Designing a minibinder against CcmH

The target is CcmH, a cytochrome c-type biogenesis protein from Enterobacterales, and the binder is a helical protein of 76 residues.

Target sequence, possibly a single domain: MTRSADAQDNQLGGLLLREMLKDDHTNIRVLSLLAFNAFERQNYREAIGAWEIMLKVLPANDQRRAVIERSIDQARAQTEPGTTESADKQ

Starting binder: MREAIRELERILENLKGDEKAEDYVFLLMTALAMFKRSGGDKKTRSLLMDAFKVLEQVLDEETARRMRRIVERILN

Folding the sequences together gives this model.
Amino acid sequence: MTRSADAQDNQLGGLLLREMLKDDHTNIRVLSLLAFNAFERQNYREAIGAWEIMLKVLPANDQRRAVIERSIDQARAQTEPGTTESADKQ
Amino acid sequence: MREAIRELERILENLKGDEKAEDYVFLLMTALAMFKRSGGDKKTRSLLMDAFKVLEQVLDEETARRMRRIVERILN
């Protein structure tokens, strides 16, 4: 009964997930902050992960969803070397 | 443009503690970072405008008008 929930918490970085589950407002704020900080550090996979979790908790008609989806698209263009100029050489 | 961006960042910093606005603030801050990194390409200009429009809905009218003028200067 509880084992699957514990494993999922641990796999998503249990501290981050527990922060998100404290309440809906706190969860959205924490995810937005983490995504911003991750993007600023060029940690695009972490930013995308945080935004995808936001999409799971936001209502389907929330106007933030379109902004988040487009932010994911921007960061996704930078996560694989085949889509960035970094493949050219530093 | 750099003065307008600094002014926008200053306002966003003040909004970080606002319970209604705070997670909208980080969406706009991220869109601004993408805009700056791209040099203002078409996709990030559109994203910046859309992130502002979403934040605008939770702002008081005076703050929203002030930020709108700044965003327009950035995108002009």

The site is mostly helical, with nonpolar target residues such as F36, F39, W51 and V67 alongside the charged R29, R64 and R70. The binder meets it through helices 2 and 3. Every structure and outcome here comes from computation, not measurement. Each variant carries mutations in the best binder so far, the incumbent, and replaces it only by ranking better.

1. What does F26V+S46E+L47Q do? Binder F26 rests on target S32, L33 and F36, S46 hydrogen-bonds to target R70, and L47 touches target V67 and R70. Result: a predicted loss. V26 keeps the same partners, E46 forms a salt bridge with R70, and Q47 trades V67 for a hydrogen bond to target S71. The new polar contacts may not repay the reduced nonpolar surface.

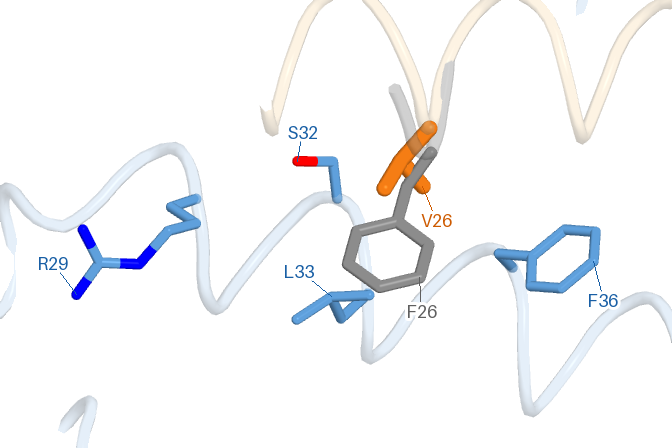
F26V beside target S32, L33 and F36, with the old side chain gray, the new one orange and target residues blue. Throughout, dashed lines are the polar contacts of just the one model drawn; the text follows the consensus of the predictions, so the two can differ.

2. How does F26L+T30I fare, replacing that same ring and a threonine lying against target F39 and W51? Result: the ranking is essentially unchanged, and the incumbent stays. L26 retains the ring's partners and I30 adds target F36, but packing against target R29 is reduced, so the changes may offset one another.

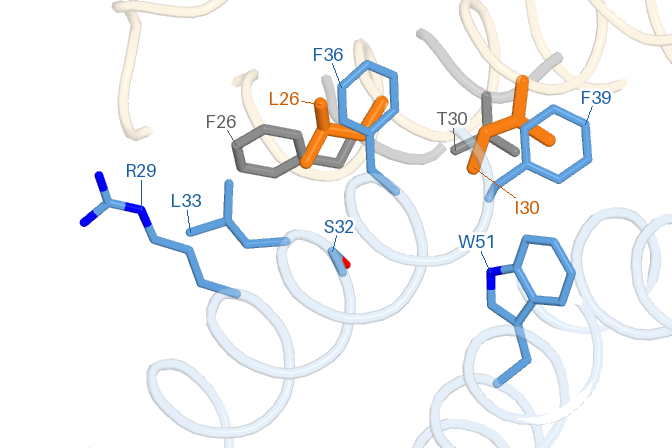
F26L+T30I near target L33, F36, F39 and W51.

3. Binder Y24 leans on target R64, while A51 only grazes target V67. What comes of enlarging both with Y24W+A51H? Result: the variant ranks worse. W24 stays on R64, and H51 meets V67 and hydrogen-bonds to target S71. Binder L47 and V54 lose contacts, suggesting that the added bulk disturbs helix 3.

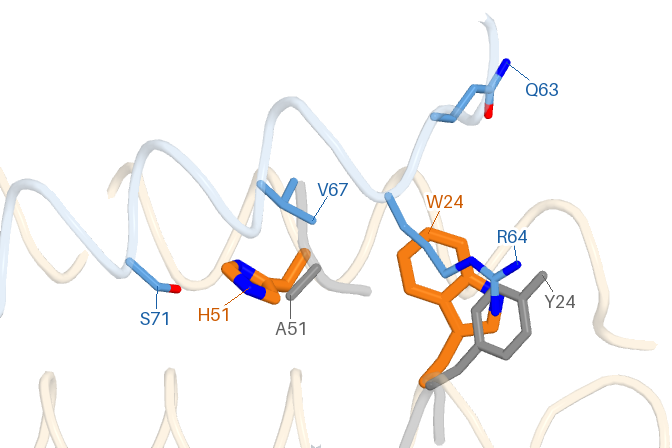
Y24W+A51H with target Q63, R64, V67 and S71.

4. What about E22L+F26L+A33L? Along helix 2, E22 forms a salt bridge with target R29, F26 covers target S32, L33 and F36, and A33 touches target F39. Result: this is predicted to strengthen binding, and it becomes the incumbent. L22 lies against R29 without the salt bridge, L26 keeps the ring's partners, and binder L33 reaches target E40 as well as F39. Leucine suits helices and may fit this surface more closely, though no single mutation can be credited.

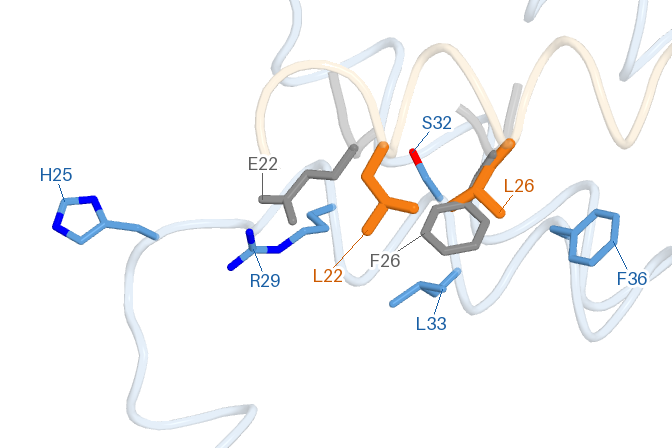
E22L+F26L beside target R29, S32, L33 and F36.

5. Binder D23 touches target I28 and pairs with target R64, L26 sits by target F36, and M34 spans target F39, S71 and Q74. Where does D23E+L26V+M34L land? Result: it is expected to reduce affinity. E23 preserves the salt bridge, and V26 and L34 keep their predecessors' partners, but binder L22, L27 and L33 each lose a contact. Even conservative changes may shift how the helix sits.

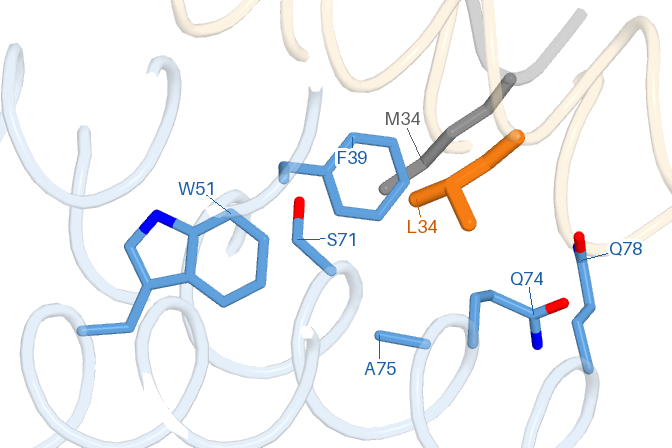
M34L among target F39, S71, Q74 and Q78.

6. What happens with Y24W+L27F, given that Y24 contacts target R64 and L27 nestles among target R64, V67 and I68? Result: a large predicted loss. W24 still meets R64, while F27 reaches target M54 and leaves V67. A rigid ring may fit poorly here, although Y24W, also present in variant 3, could contribute.

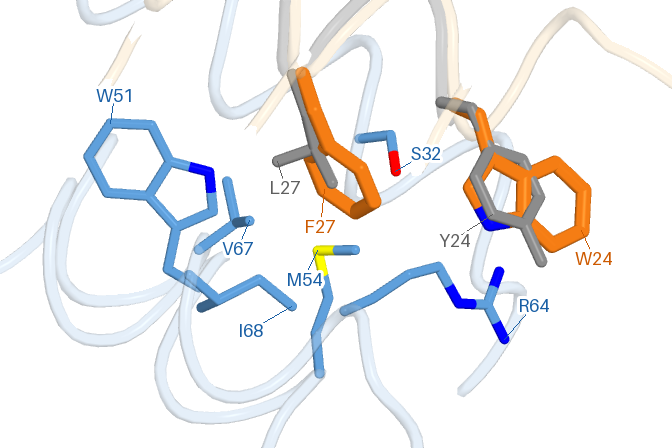
Y24W+L27F near target M54, R64, V67 and I68.

7. Binder E19 brushes target R29, Y24 lies on target R64, and L47 meets target V67 and R70. How does E19N+Y24F+L47F compare? Result: it ranks far worse. N19 remains marginal, F24 adds target Q63, and F47 adds target S71. Binder K43 and S46 lose their hydrogen bonds to R70, perhaps because the larger F47 crowds that arginine.

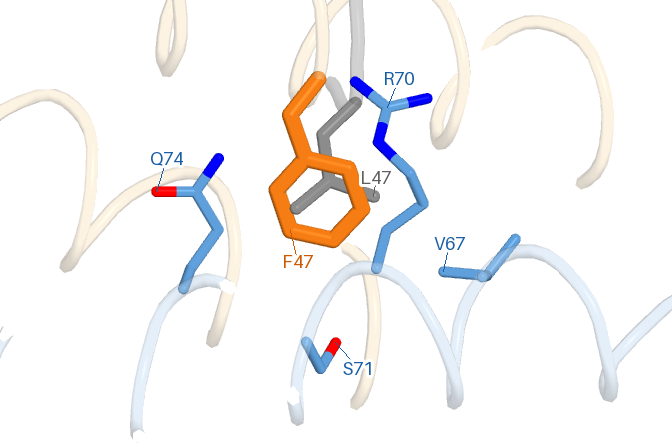
L47F with target V67, R70, S71 and Q74.

8. What if L26G+T30F+L33A redistributes bulk along helix 2? L26 covers target S32, L33 and F36, T30 meets target F39 and W51, and binder L33 touches target F39 and E40. Result: binding is predicted to weaken. F30 reaches widely, including to target Y44 and Q74, but G26 hardly touches F36 and A33 loses E40. One large ring apparently cannot compensate, and glycine may also loosen the helix.

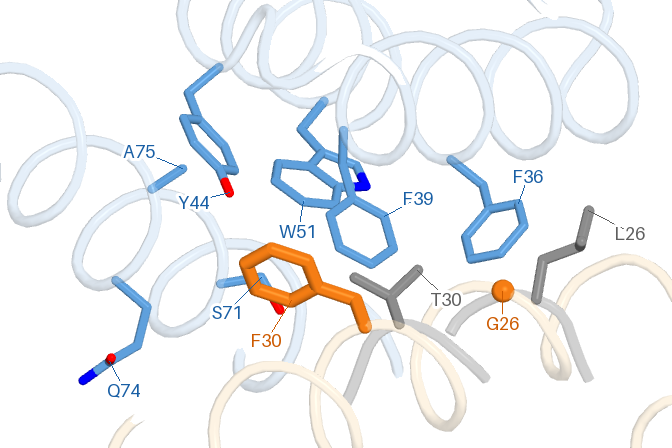
L26G+T30F near target F36, F39, Y44, W51 and Q74.

9. What follows from L26I+L27R, which changes the leucines facing target F36 and target R64, V67 and I68, respectively? Result: the variant ranks far worse. No reliable bound arrangement emerges, so its contacts are unknown. A plausible difficulty is the positive charge placed beside R64 and against nonpolar side chains.

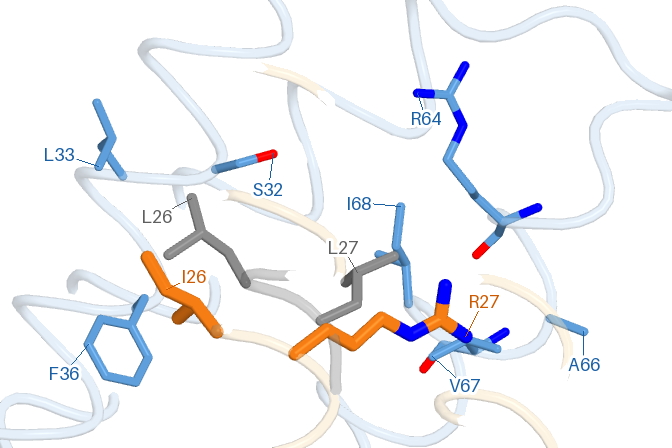
L26I+L27R laid onto the incumbent's pose, with target F36, R64, V67 and I68.

10. Binder L27 reaches target R64, V67 and I68, whereas T44 scarcely meets target Q74. What should we expect from L27V+T44H? Result: predicted affinity falls sharply. H44 hydrogen-bonds to Q74, but V27 retains only V67. Together with variants 6 and 9, this suggests that leucine's length and shape matter at position 27, though it is never mutated alone.

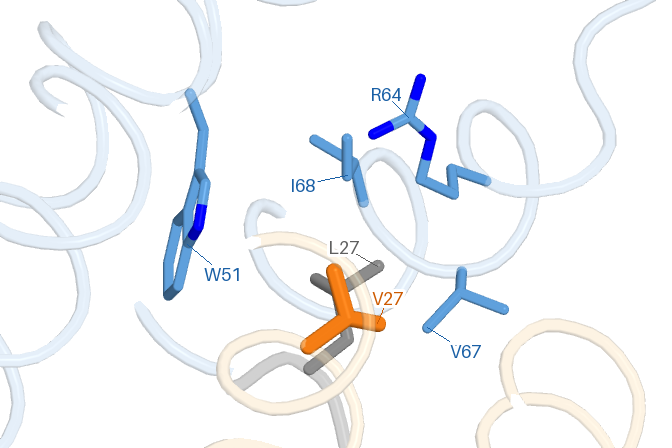
L27V beside target W51, R64, V67 and I68.

11. How do serines behave in L26S+L33S+Q57S? The binder leucines cover the patches around target F36 and F39, and Q57 hydrogen-bonds to target Q63. Result: a predicted loss. S26 keeps only target S32, S33 gains a hydrogen bond to target E40, and S57 has no lasting partner. Reduced nonpolar coverage is a likely cost.

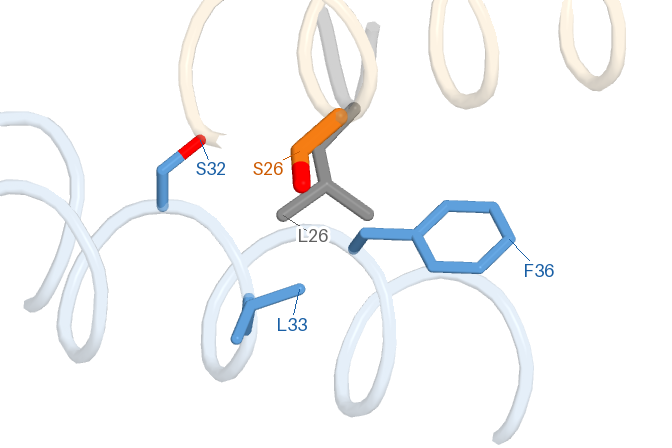
L26S with target S32, L33 and F36.

12. Binder M29 touches target F36, and D50 forms a salt bridge with target R70. What does M29V+D50Y bring? Result: it is expected to reduce affinity. V29 still meets F36, while Y50 lies against target A66 and V67. That packing probably fails to replace the lost charge pair.

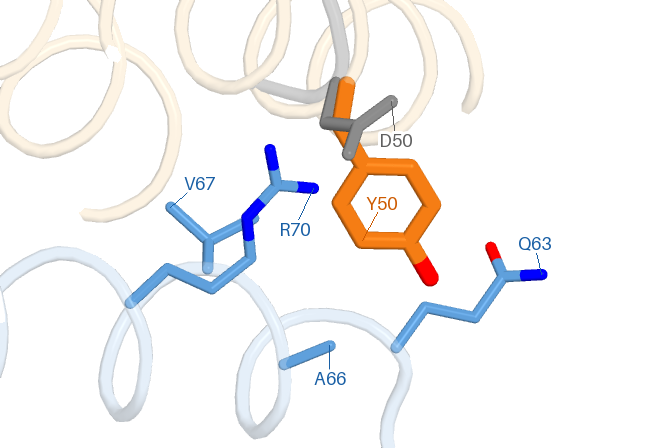
D50Y near target A66, V67 and R70.

13. What of M29A+L33V+R37H? Binder M29 rests on target F36 and binder L33 on target F39 and E40, whose backbone accepts hydrogen bonds from binder R37. Result: it ranks worse. A29 keeps F36, V33 loses E40, and H37 merely grazes target Y44. Histidine seems too short to reproduce arginine's bonds.

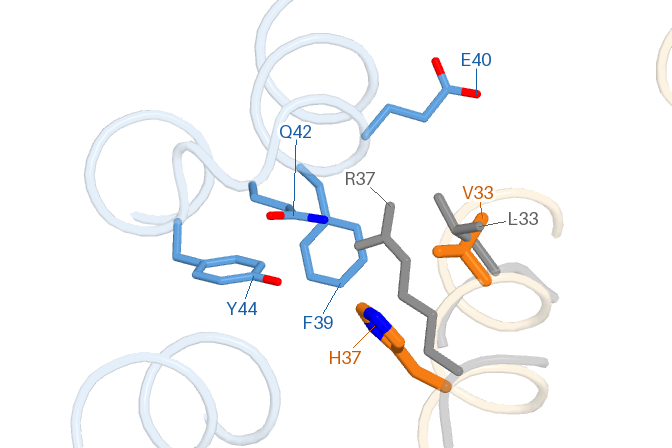
L33V+R37H beside target F39, E40, Q42 and Y44.

14. How does Y24F+R37K+A51I perform, with Y24 on target R64, R37 bonded to the target backbone, and A51 just reaching target V67? Result: the mutations are predicted to weaken binding. F24 and I51 both contact V67, and K37 lies against target Y44 and Q78 without the backbone bonds. Positive charge alone may be insufficient at position 37.

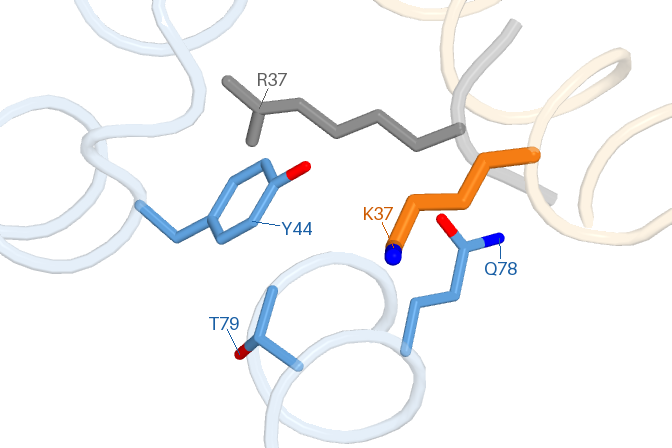
R37K with target Y44, Q78 and T79, the old binder laid onto the new pose.

15. Binder M34 lies across target F39, S71 and Q74, and Q57 bonds to target Q63. What is the effect of M34E+Q57Y? Result: a large predicted loss. The binder cannot be placed with confidence, so no contacts explain it. Burying a carboxylate beside F39 could be costly.

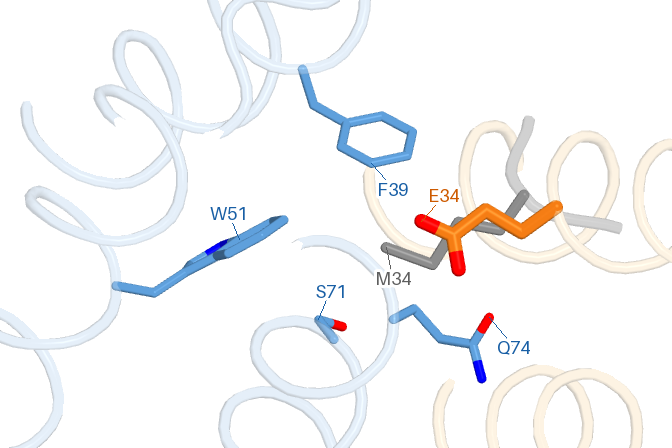
M34E laid onto the incumbent's pose, with target F39, W51, S71 and Q74.

16. What if M34A+A51Q shortens that methionine and lengthens the alanine skimming target V67? Result: expected affinity drops steeply. A34 touches only target Q74, while Q51 meets V67 and hydrogen-bonds to target S71. Binder K43 and V54 lose contacts, so displacement of helix 3 may add to the reduced packing at position 34.

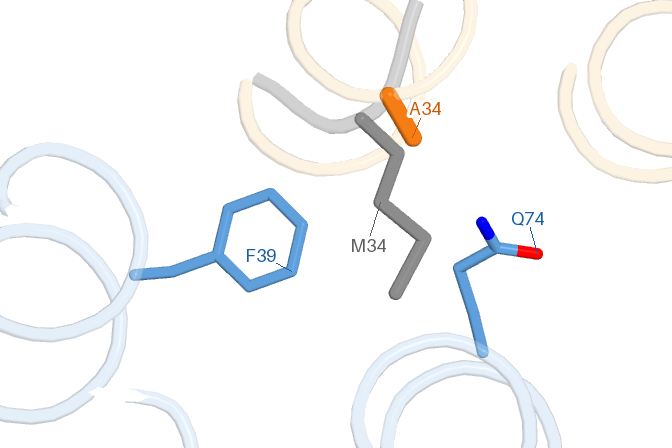
M34A with target F39 and Q74, the old binder laid onto the new pose.

17. Binder D23 touches target I28 and forms a salt bridge with target R64, while M34 meets target F39, S71 and Q74. How does D23S+M34A fare? Result: it is expected to enhance affinity and becomes the incumbent. S23 hydrogen-bonds to R64, A34 touches F39 and Q74, and binder R37 gains target Q42. Smaller side chains may let helix 2 settle better. Since variant 16 shares M34A, the difference points to D23S helping, A51Q hurting, or both.

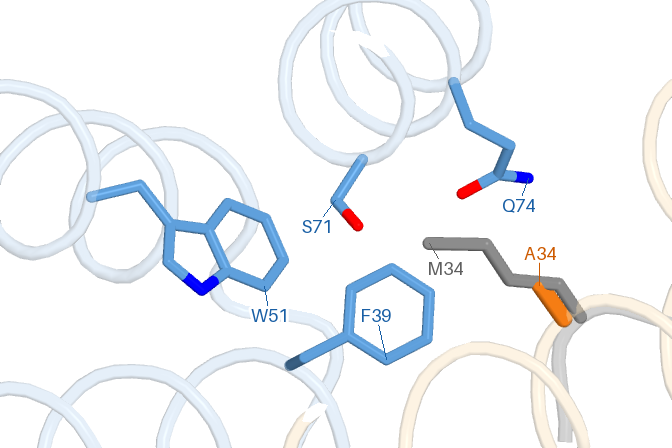
M34A among target F39, W51, S71 and Q74.

The best design overall is variant 17, which carries E22L+D23S+F26L+A33L+M34A and ranks far better than the start.

Final binder: MREAIRELERILENLKGDEKALSYVLLLMTALLAFKRSGGDKKTRSLLMDAFKVLEQVLDEETARRMRRIVERILN

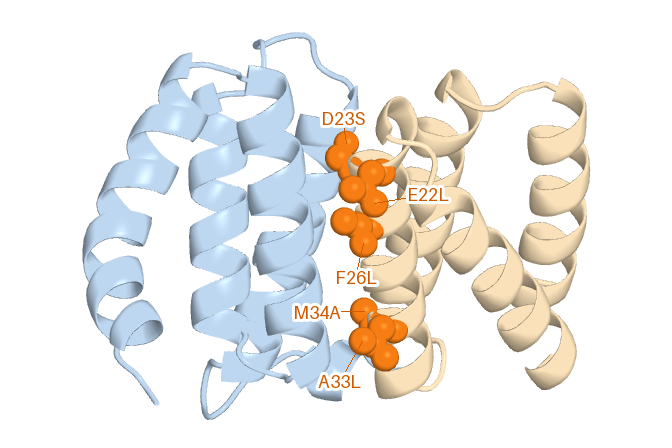
The final complex, with the target pale blue, the binder pale orange and side chains that differ from the start as orange spheres.

What, then, does this target want? Because the mutations come in groups, preferences at single positions are inferences. The predictions favor a leucine-rich face on binder helix 2: L22 against target R29 and L33, L26 by target F36, L33 against target F39 and E40, and especially L27 among target R64, V67 and I68. Binder M29 and T30 complete the cover over the target's aromatic residues. Small side chains are favored together at positions 23 and 34, with serine bonding to target R64 and alanine beside target F39.

Around this core, the predictions favor keeping specific polar contacts: binder R37 bonded to the backbone of target F39 and E40, and binder K43, S46 and D50 holding target R70. They disfavor combinations that replace L27 or R37, shrink position 26 below leucine, put a negative charge at 34, remove the one at 50, or enlarge A51. Variants that alter binder Y24 or L47 also rank worse, even when the new side chain touches more of the target.